User: This site on a phage related protein from Clostridium poses a mixed chemical problem: nonpolar side chains lie among glutamates, a lysine and a glycine-rich loop, so a binder has to cover greasy surface while accommodating charges and exposed backbone. My binder is a nanobody, numbered sequentially along the chain rather than by an antibody scheme.

Target: MSEIKDLRQEGVKTNIGGKEVNLYFDLNDLCDLEEEYGDATKALEAIRSIKGARHCLWIAMRKANEEITEKEVGALIPSSDFTPVTSNLAKALWGSLPEQKNEGTKENK

Starting binder: EVQLVESGGGLVQPGGSLRLSCTASGMSITIYNAGWYRQAPGNQRELAATIDFLFETKYADSVKGRFTISRDKNTVYLQMNSLKPEDTAVYYCHLELVKTSRPRPSYWGQGTQVTVSS

Structure prediction before any mutation:
């Protein structure tokens, strides 16, 4: 439904394993990232490391294949593809992050 | 090394059903594309169905609507419904590593006989 489509849900198209994969983070993915890293900015920072990038890529891809492991995701990415894939992953995560909330007025009790 | 074990073949009457299974051992096949091929006596081996690592499927025209390929962890399945005598063949499981920077090894099972006869 293009008229109700959130731009963050369109994702970033990236070639992985010989297939065009649409990378995006839905709300459940973002919840999982926040549980693991504490907040969304730490997840963005994690993508700057090799291990963190692989982990976040796995989170984005596991919706397409629930059985895939982090190491298997890594095996799909030859060294020549690392930079373009991680750049697209960062774009997908940034585009998926919720806008900042004013938490101090509502949930400070 | 990957070892493929097919099962589920046999003798069945026209209109019947069989479910083939192909279980890989020795390594994970999650990032492999999988397929079922078949070979009738005197014929070349031909594709029946494929399923890639993102679960996208393709079927030969001769089996569309009757066969369903699926996969779960290290097992690939072929559900064969409304079987016809012309489906009689040895069915082979095939795995091929998805495109990466490394060579793309492929593996074949030893085959399982499917016979459709009155």

How do the two meet?

Reply: Every structure and binding effect discussed here is computed, not measured. In the binder's CDR1, S28, T30 and I31 lie against the target's stretch from E67 to L76. In CDR2, D52 and E56 form salt bridges with target K19, while F53 rests against target G17 and K19. CDR3 reaches target G17, G18, L76 and P78. Each design is built from and compared with the best so far, called the template, beginning with this sequence.

User: Tell me what D52T + T100K does to affinity for the target.

Reply: It lowers predicted affinity sharply. Threonine cannot replace the salt bridge from binder D52 to target K19, and the CDR3 edit puts a long, charged side chain where T100 touches target L76. Either could hurt, but the design has no reliable modelled pose to show new contacts. The starting sequence remains the template.

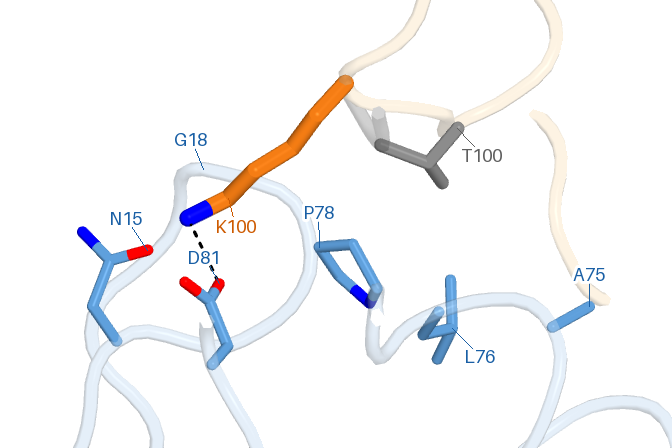
T100K near target L76, P78 and D81, with the old side chain gray, the new one orange and target residues blue. Each close-up shows one of several predicted models, with close polar atoms joined by dashes; the text follows the consensus of the predictions, so the two can differ.

User: Is I31L + F55I likely to gain or lose affinity?

Reply: It is predicted to gain. Binder L31 keeps target E72 and L76 but lets go of I68, and I55 touches target N65 as the phenylalanine does. Binder L54 gains target A64 and E56 packs against K19, while the binder's F53 and S101 lose G17 and P78 respectively. CDR2 may settle better, though neither edit can be credited alone. This design becomes the template.

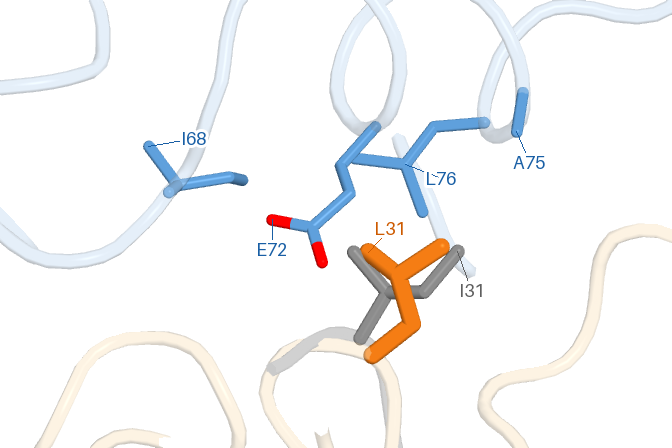
I31L beside target I68, E72, A75 and L76.

User: Is T30H + F53Q an upgrade?

Reply: No, a large predicted downgrade. In the template, binder T30 fits against target I68 and E72, and F53 against target K19 and L76. Histidine adds bulk and glutamine replaces a nonpolar ring with an amide, which plausibly spoils both fits, but the new complex is too uncertain to confirm that.

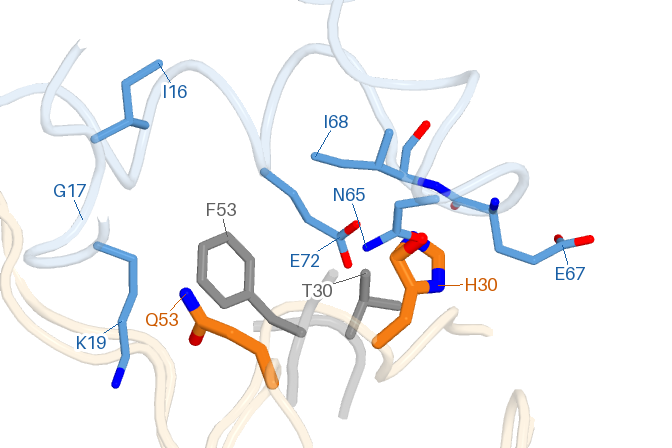
T30H + F53Q with target G17, K19, I68 and E72.

User: With T30P + L54I, would you call the result a stronger or weaker binder?

Reply: Weaker, by prediction. Binder P30 loses target I68 and only grazes E72, while I54 keeps target A64 but trades K19 for V21. Despite some new packing elsewhere, the binder loses the hydrogen bond from S28 to target E72 and the salt bridge from E56 to target K19. Its framework D72 also approaches the like-charged target E67. These polar costs may outweigh the gains.

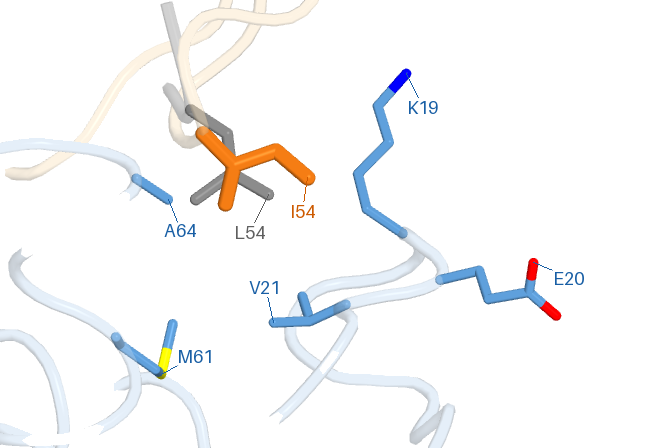
L54I near target K19, V21 and A64.

User: What happens to affinity when F53Y + K99Y + R102Y is introduced?

Reply: Predicted affinity holds about steady. Binder Y53 adds a hydrogen bond to the backbone of target I16 and packing against G17 and I68. Y99 reaches target A75 and L76, where the template's lysine has no lasting contact, and position 102 stays unengaged. Binder V98 loses target G17. The added contacts bring no clear benefit, so the template stays.

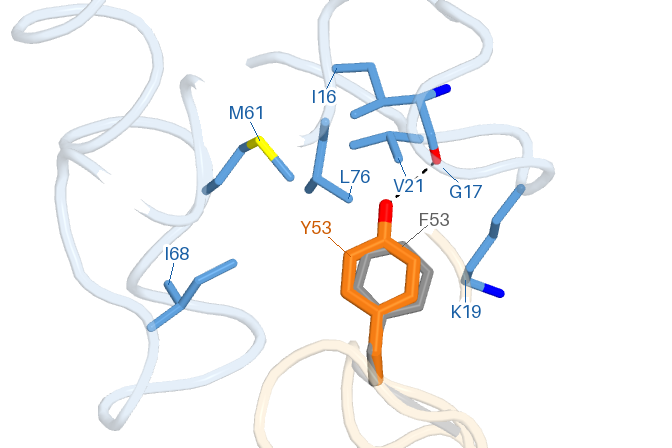
F53Y among target I16, G17, K19, I68 and L76.

User: Tell me what T30D + T100Q does to affinity.

Reply: It lowers computed affinity greatly. Binder D30 loses target I68 and sets a negative charge beside E72, which also loses its hydrogen bond from binder S28. In CDR3, Q100 exchanges packing on target L76 for hydrogen bonds to N15 and D81. Charge repulsion and lost nonpolar contact are both reasonable suspects.

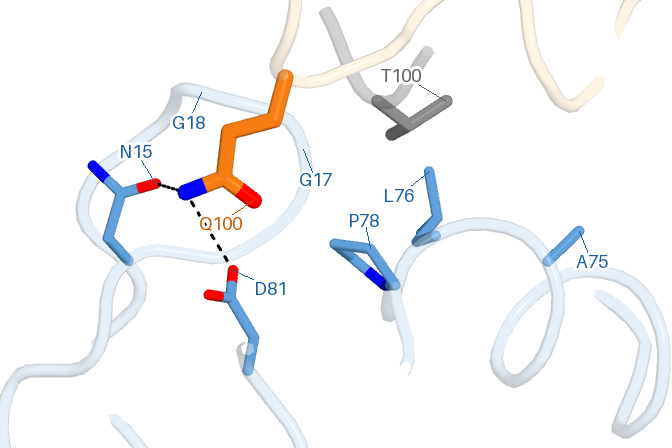
T100Q near target N15, L76 and D81.

User: Assess whether E56D + E96Q is likely to gain or lose affinity.

Reply: A gain is predicted. Binder D56 keeps the salt bridge to target K19 with a shorter side chain, giving up the glutamate's packing. Position 96 has no stable target contact before or after, yet CDR3 engages more: K99 makes a backbone hydrogen bond with target G17 and touches G18, and S101 regains target P78. Removing a charge might help that loop settle, but the edits are not separated. Both enter the template.

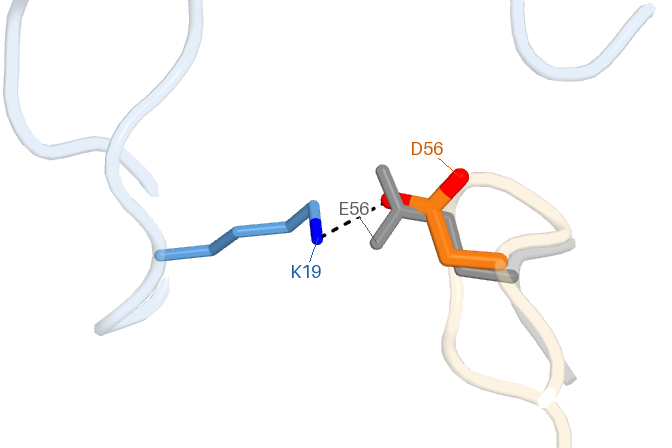
E56D beside target K19.

User: Is F53Y + K99Y + P105Q an upgrade?

Reply: Yes, a predicted upgrade. Binder Y53 keeps the phenylalanine's contacts, adds target G17, M61 and I68, and hydrogen bonds to the I16 backbone. Y99 lies against target G17 and P78, replacing the lysine's backbone bond and G18 contact, while position 105 stays off the target. The same two tyrosines bring no gain alongside R102Y in the earlier template, so the benefit may depend on Q105 or the changed background. All three edits are carried forward.

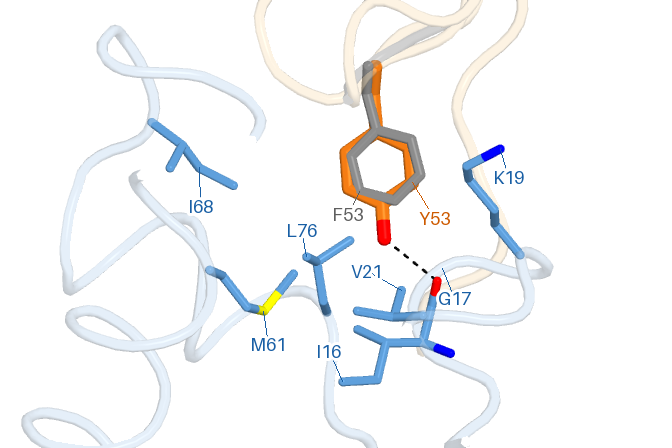
F53Y with target I16, G17, K19, M61, I68 and L76.

User: Would T30V + D56A + V98N make a stronger or weaker binder?

Reply: Much weaker, in the prediction. Binder A56 cannot form the salt bridge to target K19. V30 keeps the threonine's packing and adds target E67, and N98 still touches target G17, but binder Y99 and T100 come away from P78 and L76. The missing charge and looser CDR3 could both contribute.

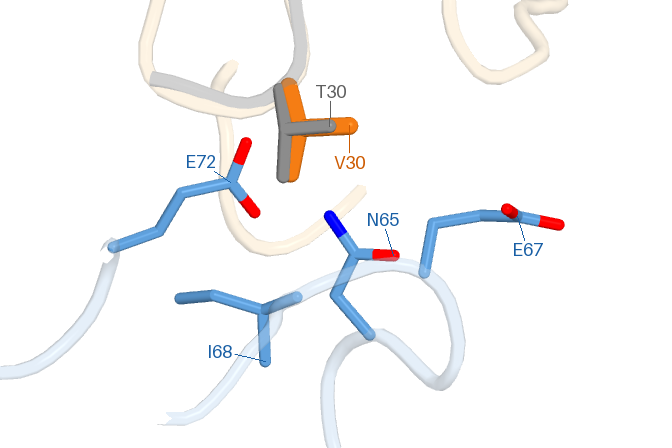
T30V beside target N65, E67, I68 and E72.

User: What happens to affinity with T30I + V98I?

Reply: Predicted affinity falls steeply. Binder I30 keeps target I68 and E72 and adds E67, but offers no hydroxyl to these acidic surroundings. I98 moves from target G17 to L76, Y99 loses target G17 and P78, and S101 also loses P78. Even modest extra bulk at binder position 98 may displace its CDR3 neighbours.

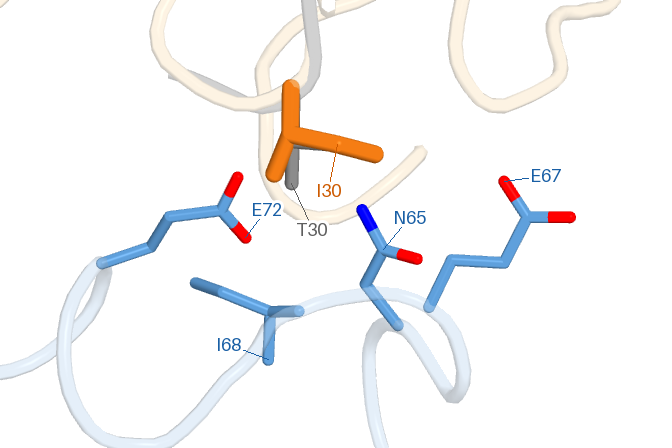
T30I beside target E67, I68 and E72.

User: Tell me what T30S + Y53V + S101T does to affinity.

Reply: It lowers expected affinity by a wide margin. Valine is probably too short to span the target surface that binder Y53 covers, from I16 to L76. S30 also drops a methyl group near target I68, while T101 adds one near target P78. No dependable pose emerges, so this reasoning rests on the template's contacts.

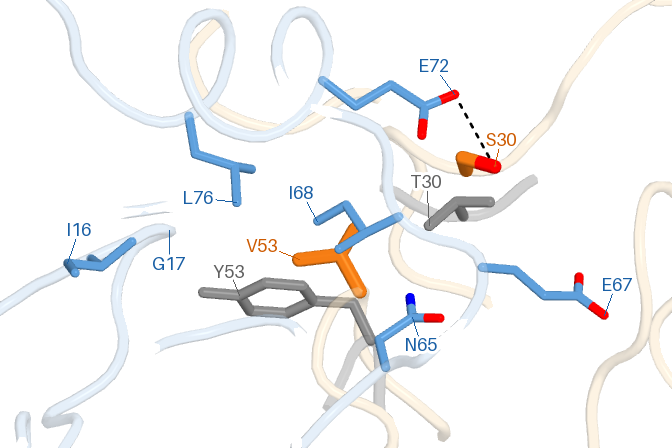
Y53V + T30S with target I16, G17, I68, E72 and L76.

User: Is L31H + D52T likely to gain or lose affinity?

Reply: It is predicted to lose a great deal. Histidine brings a polar ring to where binder L31 meets target L76 and E72, and T52 removes a charged partner of target K19. As with the earlier D52T design, the binder cannot be placed with confidence. That casts suspicion on losing the aspartate, though neither design isolates it.

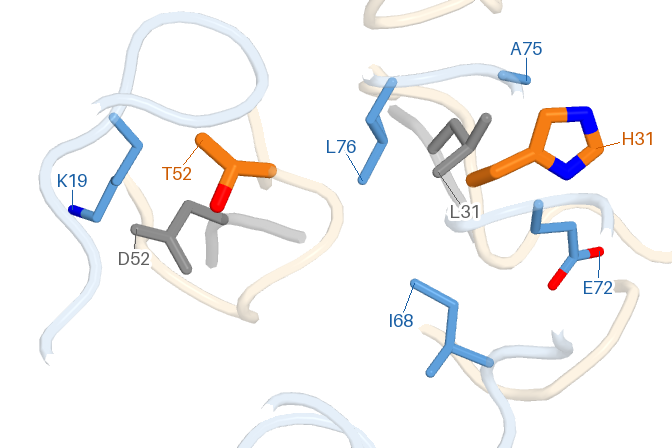
L31H + D52T near target K19, E72 and L76.

User: Is Y53F + I55L an upgrade?

Reply: No, more of a sidegrade in the predictions. Binder F53 loses the hydrogen bond to target I16 and contact with M61 and I68, but keeps G17, K19 and L76. L55 still touches target N65, and Y99 gains a backbone hydrogen bond with target G17. The ring at 53 seems to matter more than its hydroxyl. The template is unchanged.

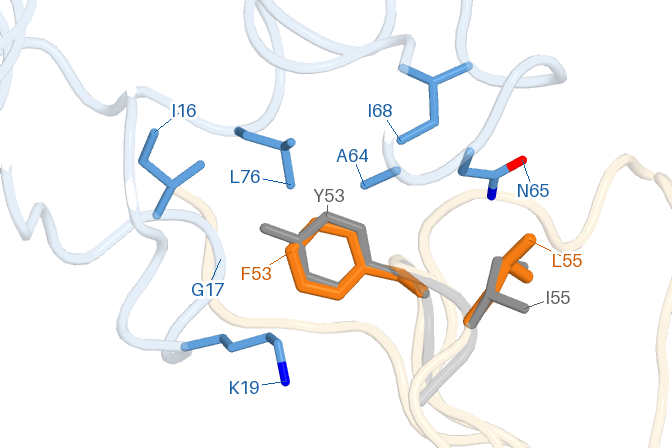
Y53F + I55L with target I16, K19, N65 and L76.

User: If Y53D + Y99W were made, would the binder be stronger or weaker?

Reply: Far weaker, as modelled. Aspartate puts a short, charged group where binder Y53 covers the nonpolar target residues M61, I68 and L76, and burying a charge there is probably costly. Tryptophan may also fit target G17 and P78 less well than Y99 does. The pose is too uncertain to tell.

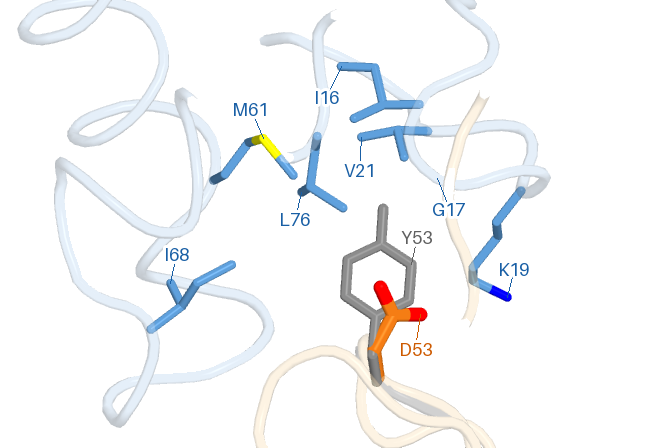
Y53D laid onto the template's pose, among target K19, M61, I68 and L76.

User: What happens to affinity when D52M + D56W + Y99L is introduced?

Reply: Computed affinity falls heavily. Both binder aspartates that pair with target K19 become larger, uncharged residues, and the ring against target G17 and P78 goes too. Leaving the lysine without either partner is a likely cause, although there is no trustworthy pose to check.

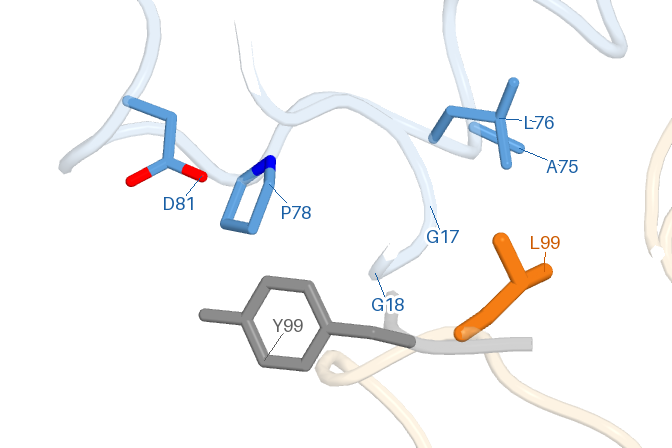
Y99L laid onto the template's pose, near target G17, L76 and P78.

User: Tell me what T30S + Y53F does to affinity.

Reply: It lowers predicted affinity. Binder S30 only brushes target N65, E67, I68 and E72, where threonine packs against the last two. F53 again loses target I16, M61 and I68. Since Y53F is tolerated alongside I55L, the missing methyl group at position 30 is the likelier cause.

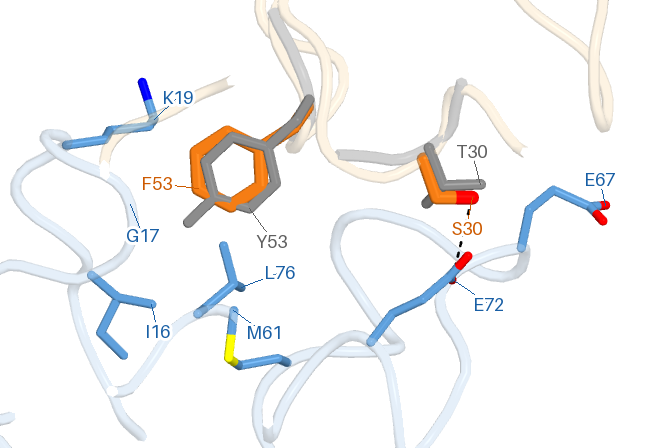
Y53F + T30S with target I16, M61, E67 and E72.

User: Assess whether S28G + T30F is likely to gain or lose affinity.

Reply: A large loss is expected. Glycine removes the binder hydroxyl available to target E72, and phenylalanine puts a large ring where T30 fits against target I68 and E72. Crowding and a more flexible CDR1 are plausible, but the design has no well-defined pose.

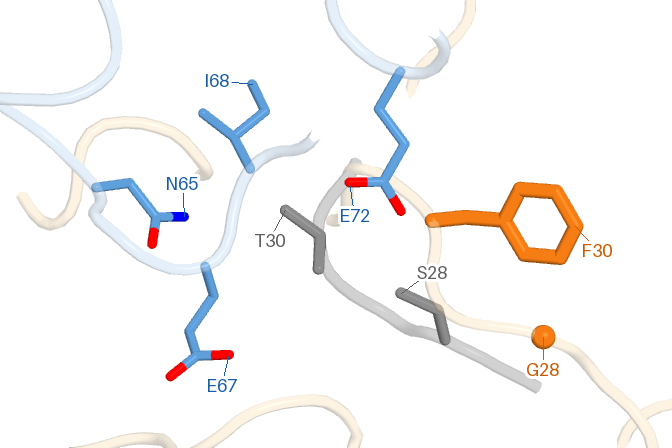
T30F + S28G laid onto the template's pose, beside target E67, I68 and E72.

User: Is T30S + I55G + S101G an upgrade?

Reply: No, a major predicted downgrade. Binder G55 and G101 lose target N65 and P78 respectively, and Y53 loses target I68. S30 keeps target I68 and finds hydrogen bonds to N65 and the E67 backbone, but leaves E72. Those bonds and some new packing elsewhere apparently cannot offset the trimmed side chains, and the glycines may also loosen their loops.

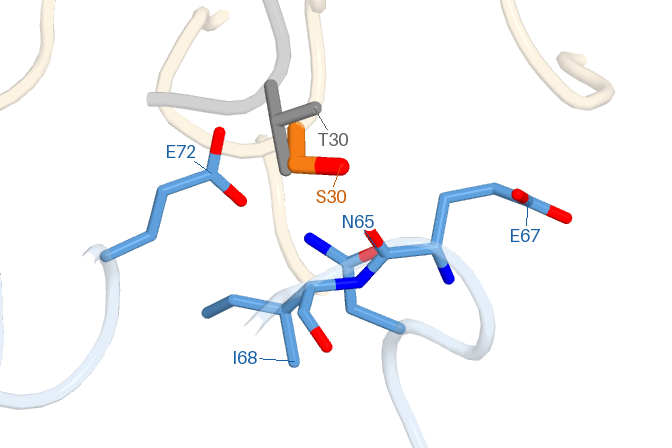
T30S beside target N65, E67, I68 and E72.

User: Would you call D56A + Y99D a stronger or weaker binder?

Reply: Much weaker, according to the prediction. Binder A56 gives up the salt bridge to target K19, and D99 holds neither G17 nor P78 on the target. Binder S28 and L54 also lose target E72 and K19, though V98 gains target L76. Both designs containing D56A fare badly, which fits a role for that charge without proving it.

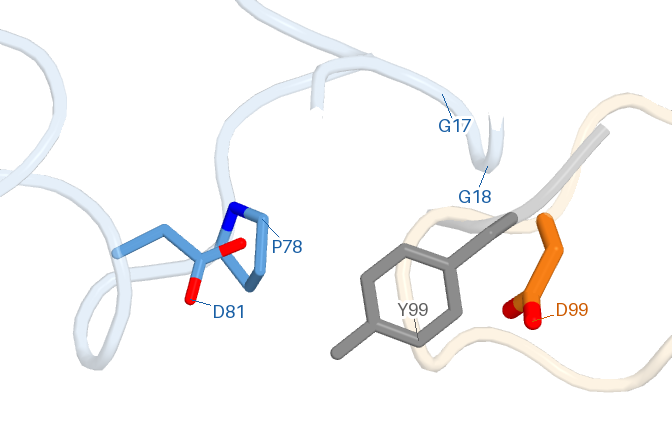
Y99D near target G17, G18, P78 and D81.

User: Which design comes out best, and what does this target want from a binder?

Reply: The best carries I31L + F53Y + F55I + E56D + E96Q + K99Y + P105Q. It is predicted to bind far better than the start, with moderate confidence in the modelled interface.

Final binder: EVQLVESGGGLVQPGGSLRLSCTASGMSITLYNAGWYRQAPGNQRELAATIDYLIDTKYADSVKGRFTISRDKNTVYLQMNSLKPEDTAVYYCHLQLVYTSRPRQSYWGQGTQVTVSS

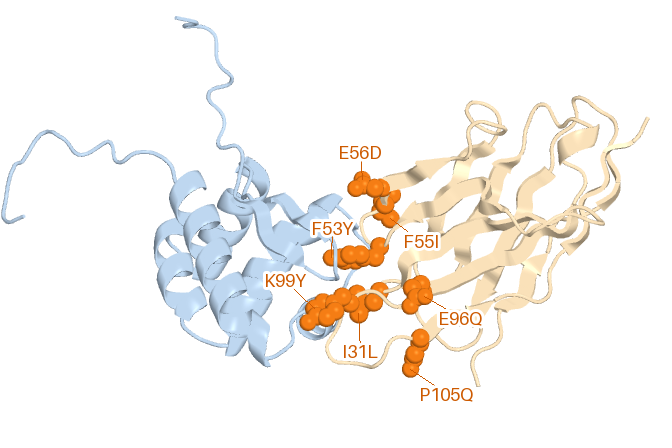
The whole final complex, with the target pale blue, the binder pale orange and side chains that differ from the start as orange spheres.

Because the edits come in groups, preferences at single positions are inferences. In CDR2, the predictions favor acidic residues at 52 and 56 around target K19, with aspartate at both in the best design. They favor an aromatic ring at 53, either tyrosine or phenylalanine, against target G17, K19 and L76. Leucine at 54 and isoleucine or leucine at 55 supply packing on target A64 and N65.

In CDR1, they favor serine at 28 to hydrogen bond with target E72, leucine at 31 against target L76, and threonine at 30. Every design replacing that threonine fares worse, suggesting that its small size, methyl and hydroxyl together suit the spot beside target I68 and E72. In CDR3, they favor V98, Y99, T100 and S101 lying across target G17, L76 and P78.

The predictions argue against removing the partners of target K19, replacing the binder's ring at 53 with a small or polar side chain, placing an acid or a bulky group beside target E72, and cutting contact residues back to glycine.